Mutating an antibody Fv against a Streptomyces DUF6415 protein

The binder covers a largely helical surface of a DUF6415 family natural product biosynthesis protein from Streptomyces. A helix bearing several leucines runs into an acidic loop, followed by another helix that presents a tyrosine among arginines. The structures here are models, and every effect on binding is computed from them, not measured.

Target sequence: MDDESGESALPVDLVTIARTVERVLGRGPGLPERSWVDATTRQLQGQLSLLLLEDLGDTDSAPVRELHRTAYRLLDRHGRPDAGTPPSHAYAYLRRLATVTRAVAALYASGSQ

Starting Fv: VH: QVQLQESGPGLVKPSETLSLTCTVSGFSISRGDWHWVRQAPGKGLEWLGVINRVGYTNYNTPFTSRLTISVDTSKNQFSLKLSSVTAADTAVYYCARFSARNSAHWGQGTLVTVSS VL: EIVLTQSPDFQSVTPKEKVTITCRASQSVFNLLHWYQQKPDQSPKLLIKHASTLQSGIPSRFSGSGSGTDFTLTINSLEAEDAATYYCQQFQTYPYTFGQGTKLEIK

Numbering is sequential along each chain, not by an antibody scheme. Binder residues carry a VH or VL label, and all others belong to the target. Each design is made from the best so far, the incumbent, and compared with it.

The first design is VH R53H, in CDR-H2. The arginine hydrogen-bonds to the backbone of Leu52 and Glu54 and lies against Thr59 and His68. For binding to the target, the mutation is predicted to be very harmful. The model finds no reliable placement for the Fv, so new contacts cannot be read. Histidine may be too short, and too weakly charged, to engage that backbone.

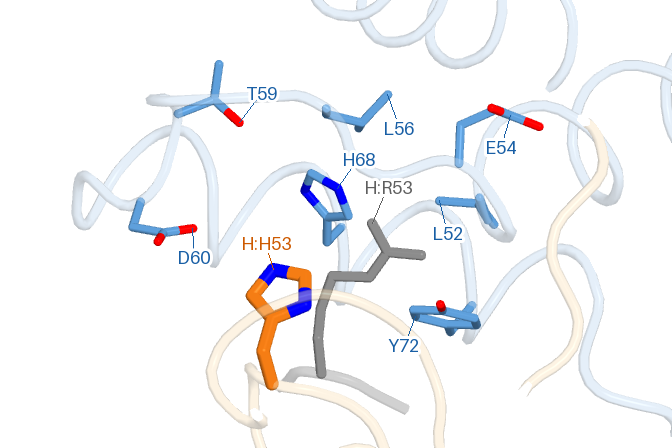
VH R53H, with the old side chain gray, the new one orange and target residues blue, including Leu52, Glu54, Thr59 and His68. Throughout, dashed lines are the polar contacts of just the one model drawn; the discussion ignores those that don't recur across predictions.

VH R31H replaces a CDR-H1 arginine that forms a salt bridge with Asp55 and touches Gly57. If tested, this design is expected to come out behind the incumbent. Histidine hydrogen-bonds to Asp55, but the salt bridge is gone, and VH Tyr56 shifts from Asp76 toward Arg69 and Arg73. The acidic loop probably prefers a full positive charge here.

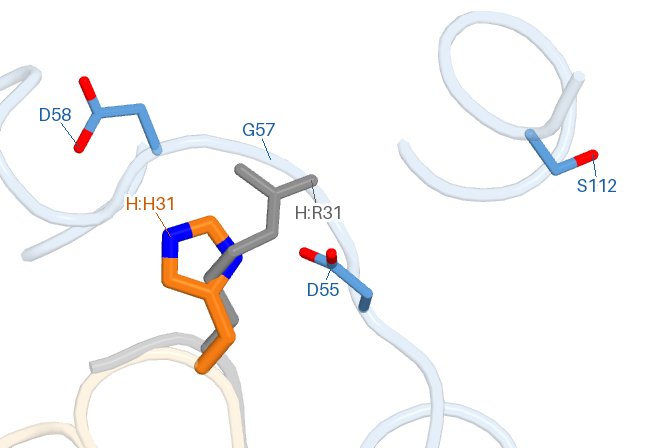
VH R31H with target Asp55, Gly57 and Asp58.

VH R53N/V54W changes the backbone-binding arginine together with the neighboring valine, which rests against Thr59, Arg65, His68, Arg69 and Tyr72. With both engineered in, the target is predicted to find the Fv a much looser partner. No dependable complex emerges. Asparagine's short reach or tryptophan's bulk could be responsible, and this design cannot separate them.

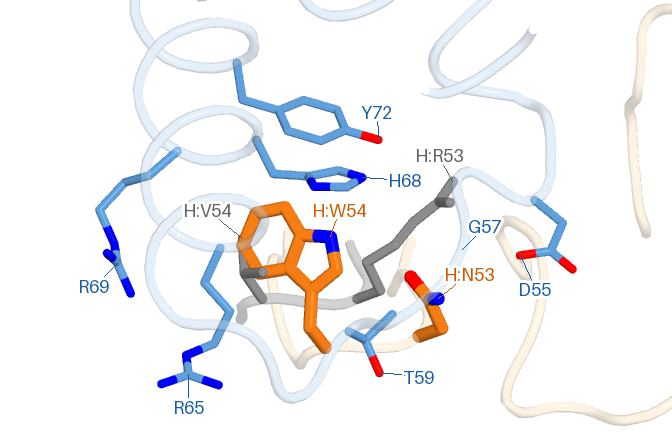
VH R53N/V54W with target Thr59, Arg65, His68, Arg69 and Tyr72.

VH V54R alters only that valine, at its seat against the helix running from Arg65 to Tyr72. The computed effect on the binder's hold is a severe loosening, again without a trustworthy binding arrangement. A long cation beside Arg65 and Arg69 plausibly brings both crowding and repulsion.

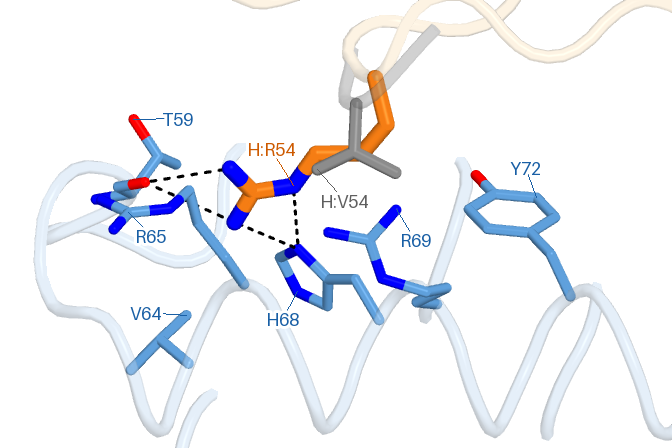
VH V54R with target Thr59, Arg65, His68, Arg69 and Tyr72.

VH Y56R, also in CDR-H2, replaces a tyrosine that contacts Tyr72 and hydrogen-bonds to Asp76. The takeaway is that predicted binding holds about steady, and the incumbent stays. Arginine makes a salt bridge with Asp76 but sits near the like charge of Arg73, while VH Val54 loses His68 and VL Gln92 loses its bond to the Arg42 backbone. The gain and the costs may cancel.

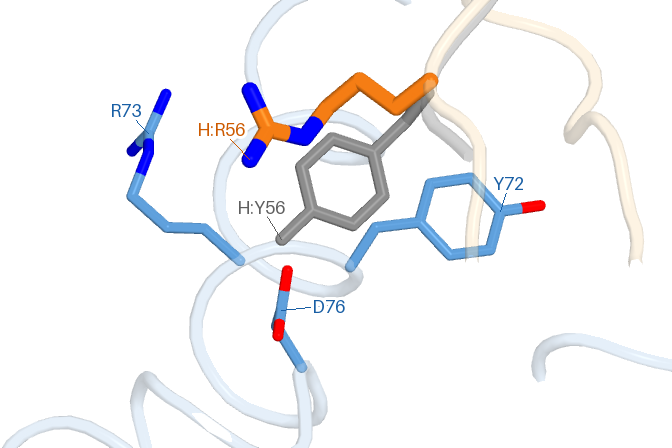
VH Y56R with target Tyr72, Arg73 and Asp76.

VL F30H/Y96M changes a CDR-L1 phenylalanine lying against Arg42 and Gln43, and a CDR-L3 tyrosine that grazes Leu53. For modeled binding, the pair is highly damaging. The complex is too uncertain to show contacts, and the loss of either original ring could be the cause.

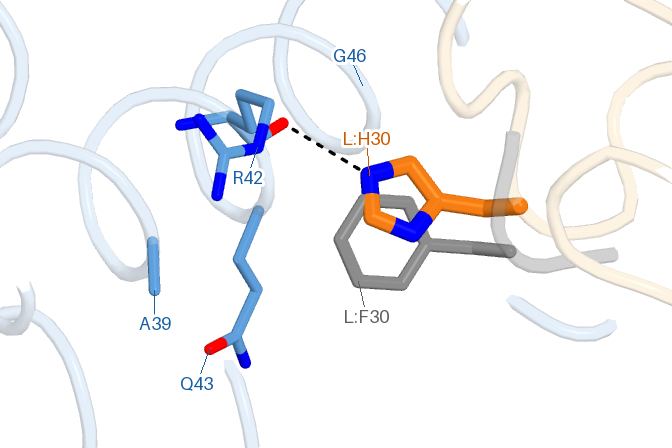
VL F30H with target Ala39, Arg42, Gln43 and Gly46.

VH R101I/VL T93I introduces an isoleucine into each of CDR-H3 and CDR-L3. The arginine contacts Pro11, forms a salt bridge with Glu54 and hydrogen-bonds to Tyr108; the threonine hydrogen-bonds to Arg80. In a test, this design is expected to finish far ahead of the incumbent, and both mutations are carried forward.

VH Ile101 touches the same residues as the arginine and bonds to Glu54 through its own backbone, while VL Ile93 rests on Arg80. New hydrogen bonds join VH Ser99 to Glu54 and the VL Phe91 backbone to Ser49, although VH Tyr56 leaves Asp76. Compact nonpolar side chains may let the loops seat better, but neither mutation can be credited alone.

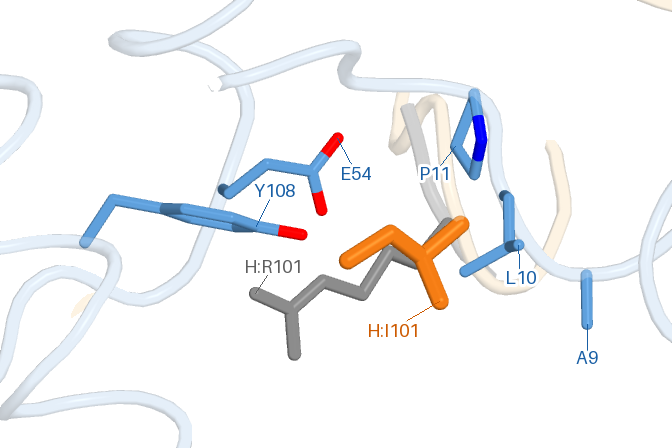
VH R101I with target Pro11, Glu54 and Tyr108.

VH R53K exchanges the arginine that bonds to the backbone of Leu52 and Glu54 and now touches Leu56 as well as Thr59 and His68. The target is predicted to find this Fv a tighter partner, and it becomes the incumbent. Lysine keeps the backbone bonds and His68 but gives up Leu56 and Thr59, and nearby CDR-H2 contacts thin out. Set beside histidine and asparagine, it suggests that the site needs a long, positively charged donor. The contacts do not explain its advantage over arginine.

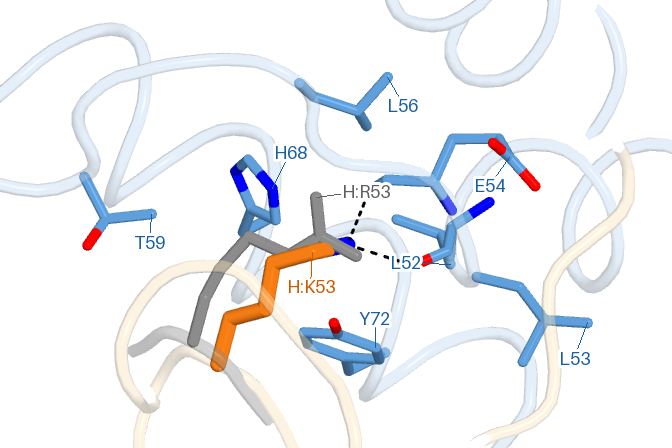
VH R53K with target Leu52, Glu54, Leu56, Thr59 and His68.

VH F98Y adds a hydroxyl to a CDR-H3 ring that only brushes Leu53. The modeled hold is neither appreciably tighter nor looser, so phenylalanine stays. Tyrosine meets Leu53 more fully and VH Lys53 gains a hydrogen bond to His68, but VH Val54 loses His68 and VL Phe91 loses Leu50. This looks like an even trade.

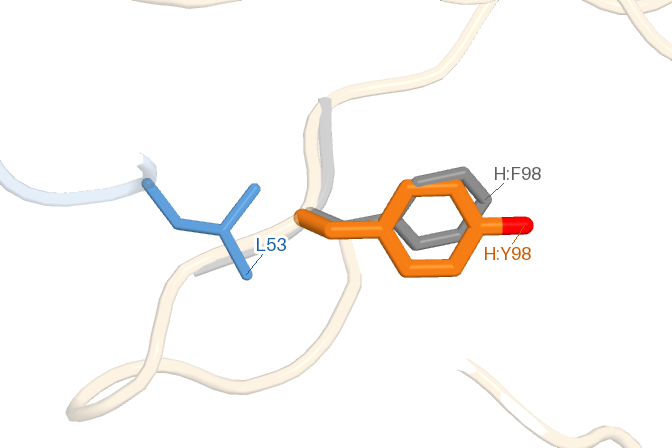
VH F98Y with target Leu53.

VL F30Y adds a hydroxyl to the ring resting on Arg42 and Gln43. The upshot is that predicted binding deteriorates. Tyrosine retains Gln43 but loses Arg42, perhaps because accommodating the polar tip displaces the ring.

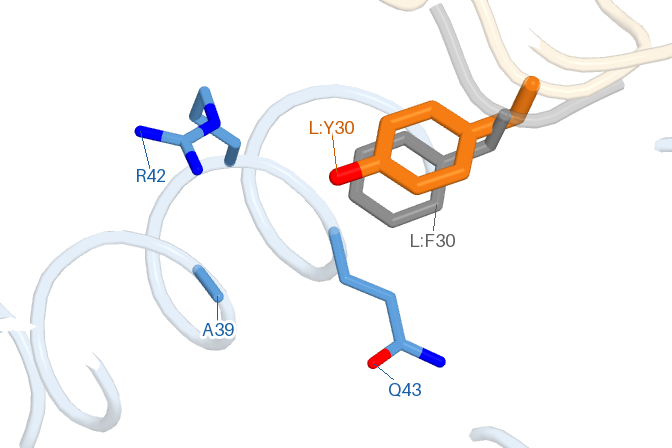
VL F30Y with target Ala39, Arg42 and Gln43.

VH R97Y replaces a CDR-H3 arginine that hydrogen-bonds to the Leu53 backbone in the incumbent. For predicted binding, the mutation is inconsequential, and it is not kept. Tyrosine loses the bond and only skims Leu53, which suggests that the bond contributes little on balance.

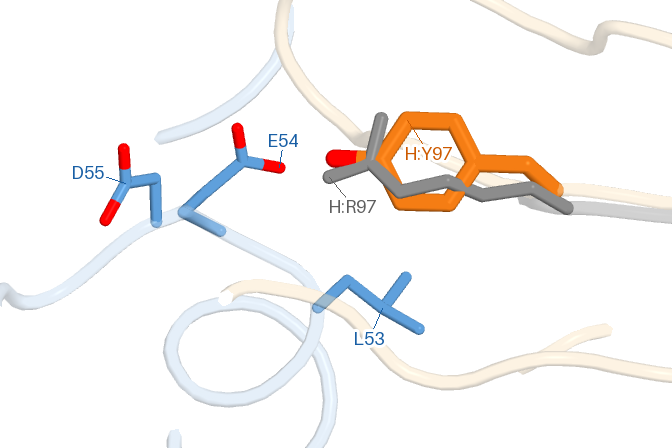
VH R97Y with target Leu53, Glu54 and Asp55.

VL L32R changes a CDR-L1 leucine that sits against Gly46 and Leu50. With arginine built in, the Fv is expected to be a tighter partner for the target, and this design becomes the incumbent. Arginine keeps only Gly46, and VL His50 also loses Leu50, while the backbone bond from VH Ile101 to Glu54, which comes and goes between models, reappears. Added positive charge may suit the acidic part of the site, but the arginine forms no salt bridge and its contacts leave the gain unexplained.

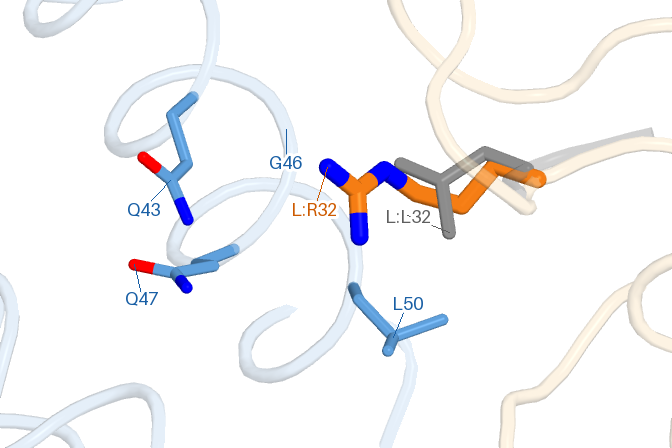
VL L32R with target Gln43, Gly46, Gln47 and Leu50.

VH I101L/VL F30D alters the isoleucine that touches Pro11, Glu54 and Tyr108, along with the phenylalanine on Arg42 and Gln43. If tested, the pair is predicted to trail the incumbent. Leucine keeps Pro11 and Glu54 but misses Tyr108, aspartate scarcely reaches Gln43, and VL Arg32 comes off Gly46. Both mutated sites lose packing, so either could account for the decline.

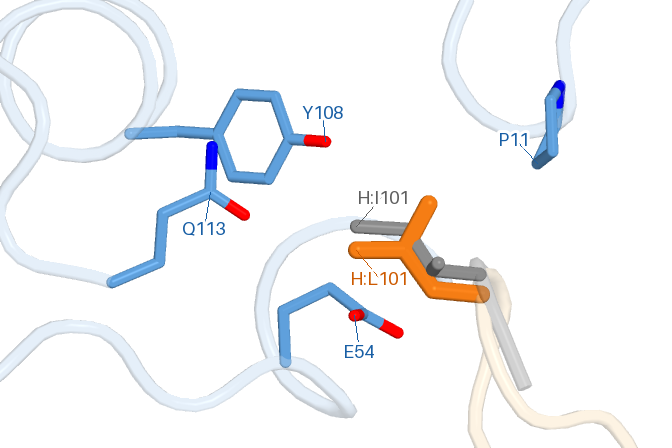
VH I101L with target Pro11, Glu54 and Tyr108.

VH S99D replaces a CDR-H3 serine now in only marginal contact with Leu53 and Glu54. The computed effect is a looser hold. Aspartate puts a negative charge next to Glu54, and the likely repulsion may unsettle the loop: VH Arg97 loses its bond to Leu53, and VH Ile101 loses Tyr108.

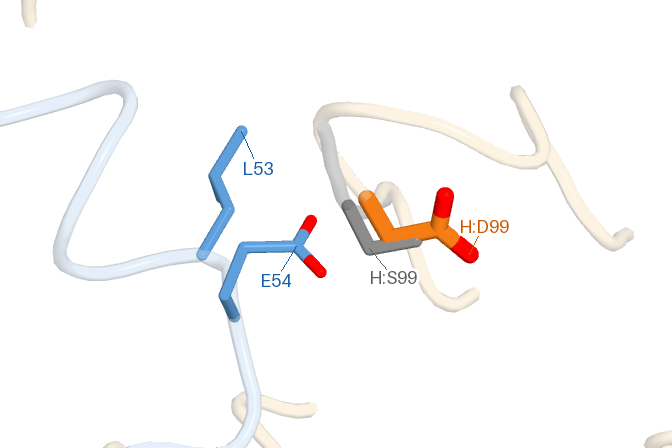
VH S99D with target Leu53 and Glu54.

VH F98W/VL F30V enlarges the ring that grazes Leu53 and substitutes valine for the ring on Arg42 and Gln43. The takeaway is that modeled binding deteriorates sharply. Tryptophan still hardly meets Leu53, valine makes no consistent contact, and VH Tyr56 moves from Arg69 and Arg73 to Asp76. Lost packing at VL position 30 would fit the other substitutions there, though tryptophan's bulk may also contribute.

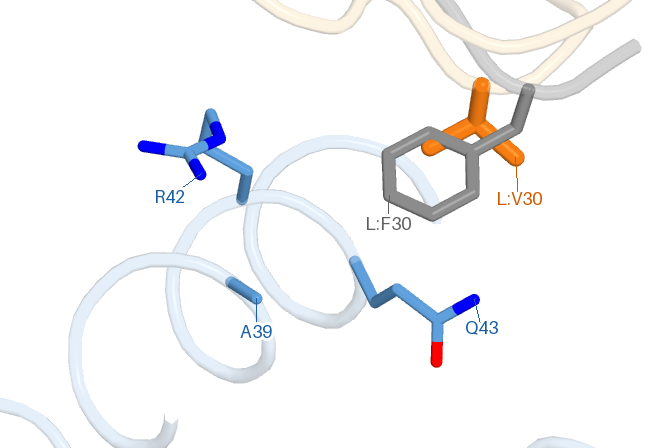
VL F30V with target Ala39, Arg42 and Gln43.

The best design overall carries VH R53K/R101I and VL L32R/T93I. It is predicted to bind far better than the starting Fv, and its interface is modeled with confidence.

Final Fv: VH: QVQLQESGPGLVKPSETLSLTCTVSGFSISRGDWHWVRQAPGKGLEWLGVINKVGYTNYNTPFTSRLTISVDTSKNQFSLKLSSVTAADTAVYYCARFSAINSAHWGQGTLVTVSS VL: EIVLTQSPDFQSVTPKEKVTITCRASQSVFNRLHWYQQKPDQSPKLLIKHASTLQSGIPSRFSGSGSGTDFTLTINSLEAEDAATYYCQQFQIYPYTFGQGTKLEIK

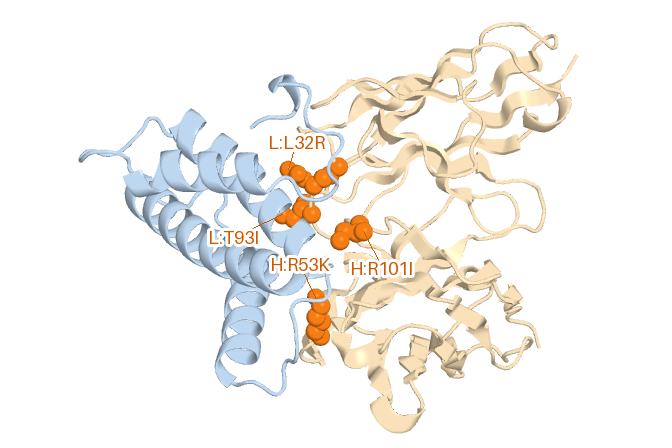
The whole final complex, with the target pale blue, the binder pale orange and the side chains that differ from the start as orange spheres.

Around the acidic loop, the predictions favor long cations at particular places: VH Arg31 pairing with Asp55, and lysine ahead of arginine at VH 53, bonding to the backbone of Leu52 and Glu54. Elsewhere they favor nonpolar packing, with a compact valine at VH 54 against the His68 and Tyr72 helix and phenylalanine at VL 30 on Arg42 and Gln43. Isoleucines at VH 101, against Pro11, Glu54 and Tyr108, and at VL 93, against Gln45 and Arg80, are favored as a pair even at the price of a salt bridge. Arginine is preferred to leucine at VL 32 for reasons that remain unclear. VH 56, 97 and 98 tolerate arginine, tyrosine and tyrosine respectively, without benefit. The models argue against histidine at VH 31, short side chains at VH 53, arginine at VH 54 beside the target's own arginines, an acid at VH 99 next to Glu54, and replacing VL Phe30, even with tyrosine.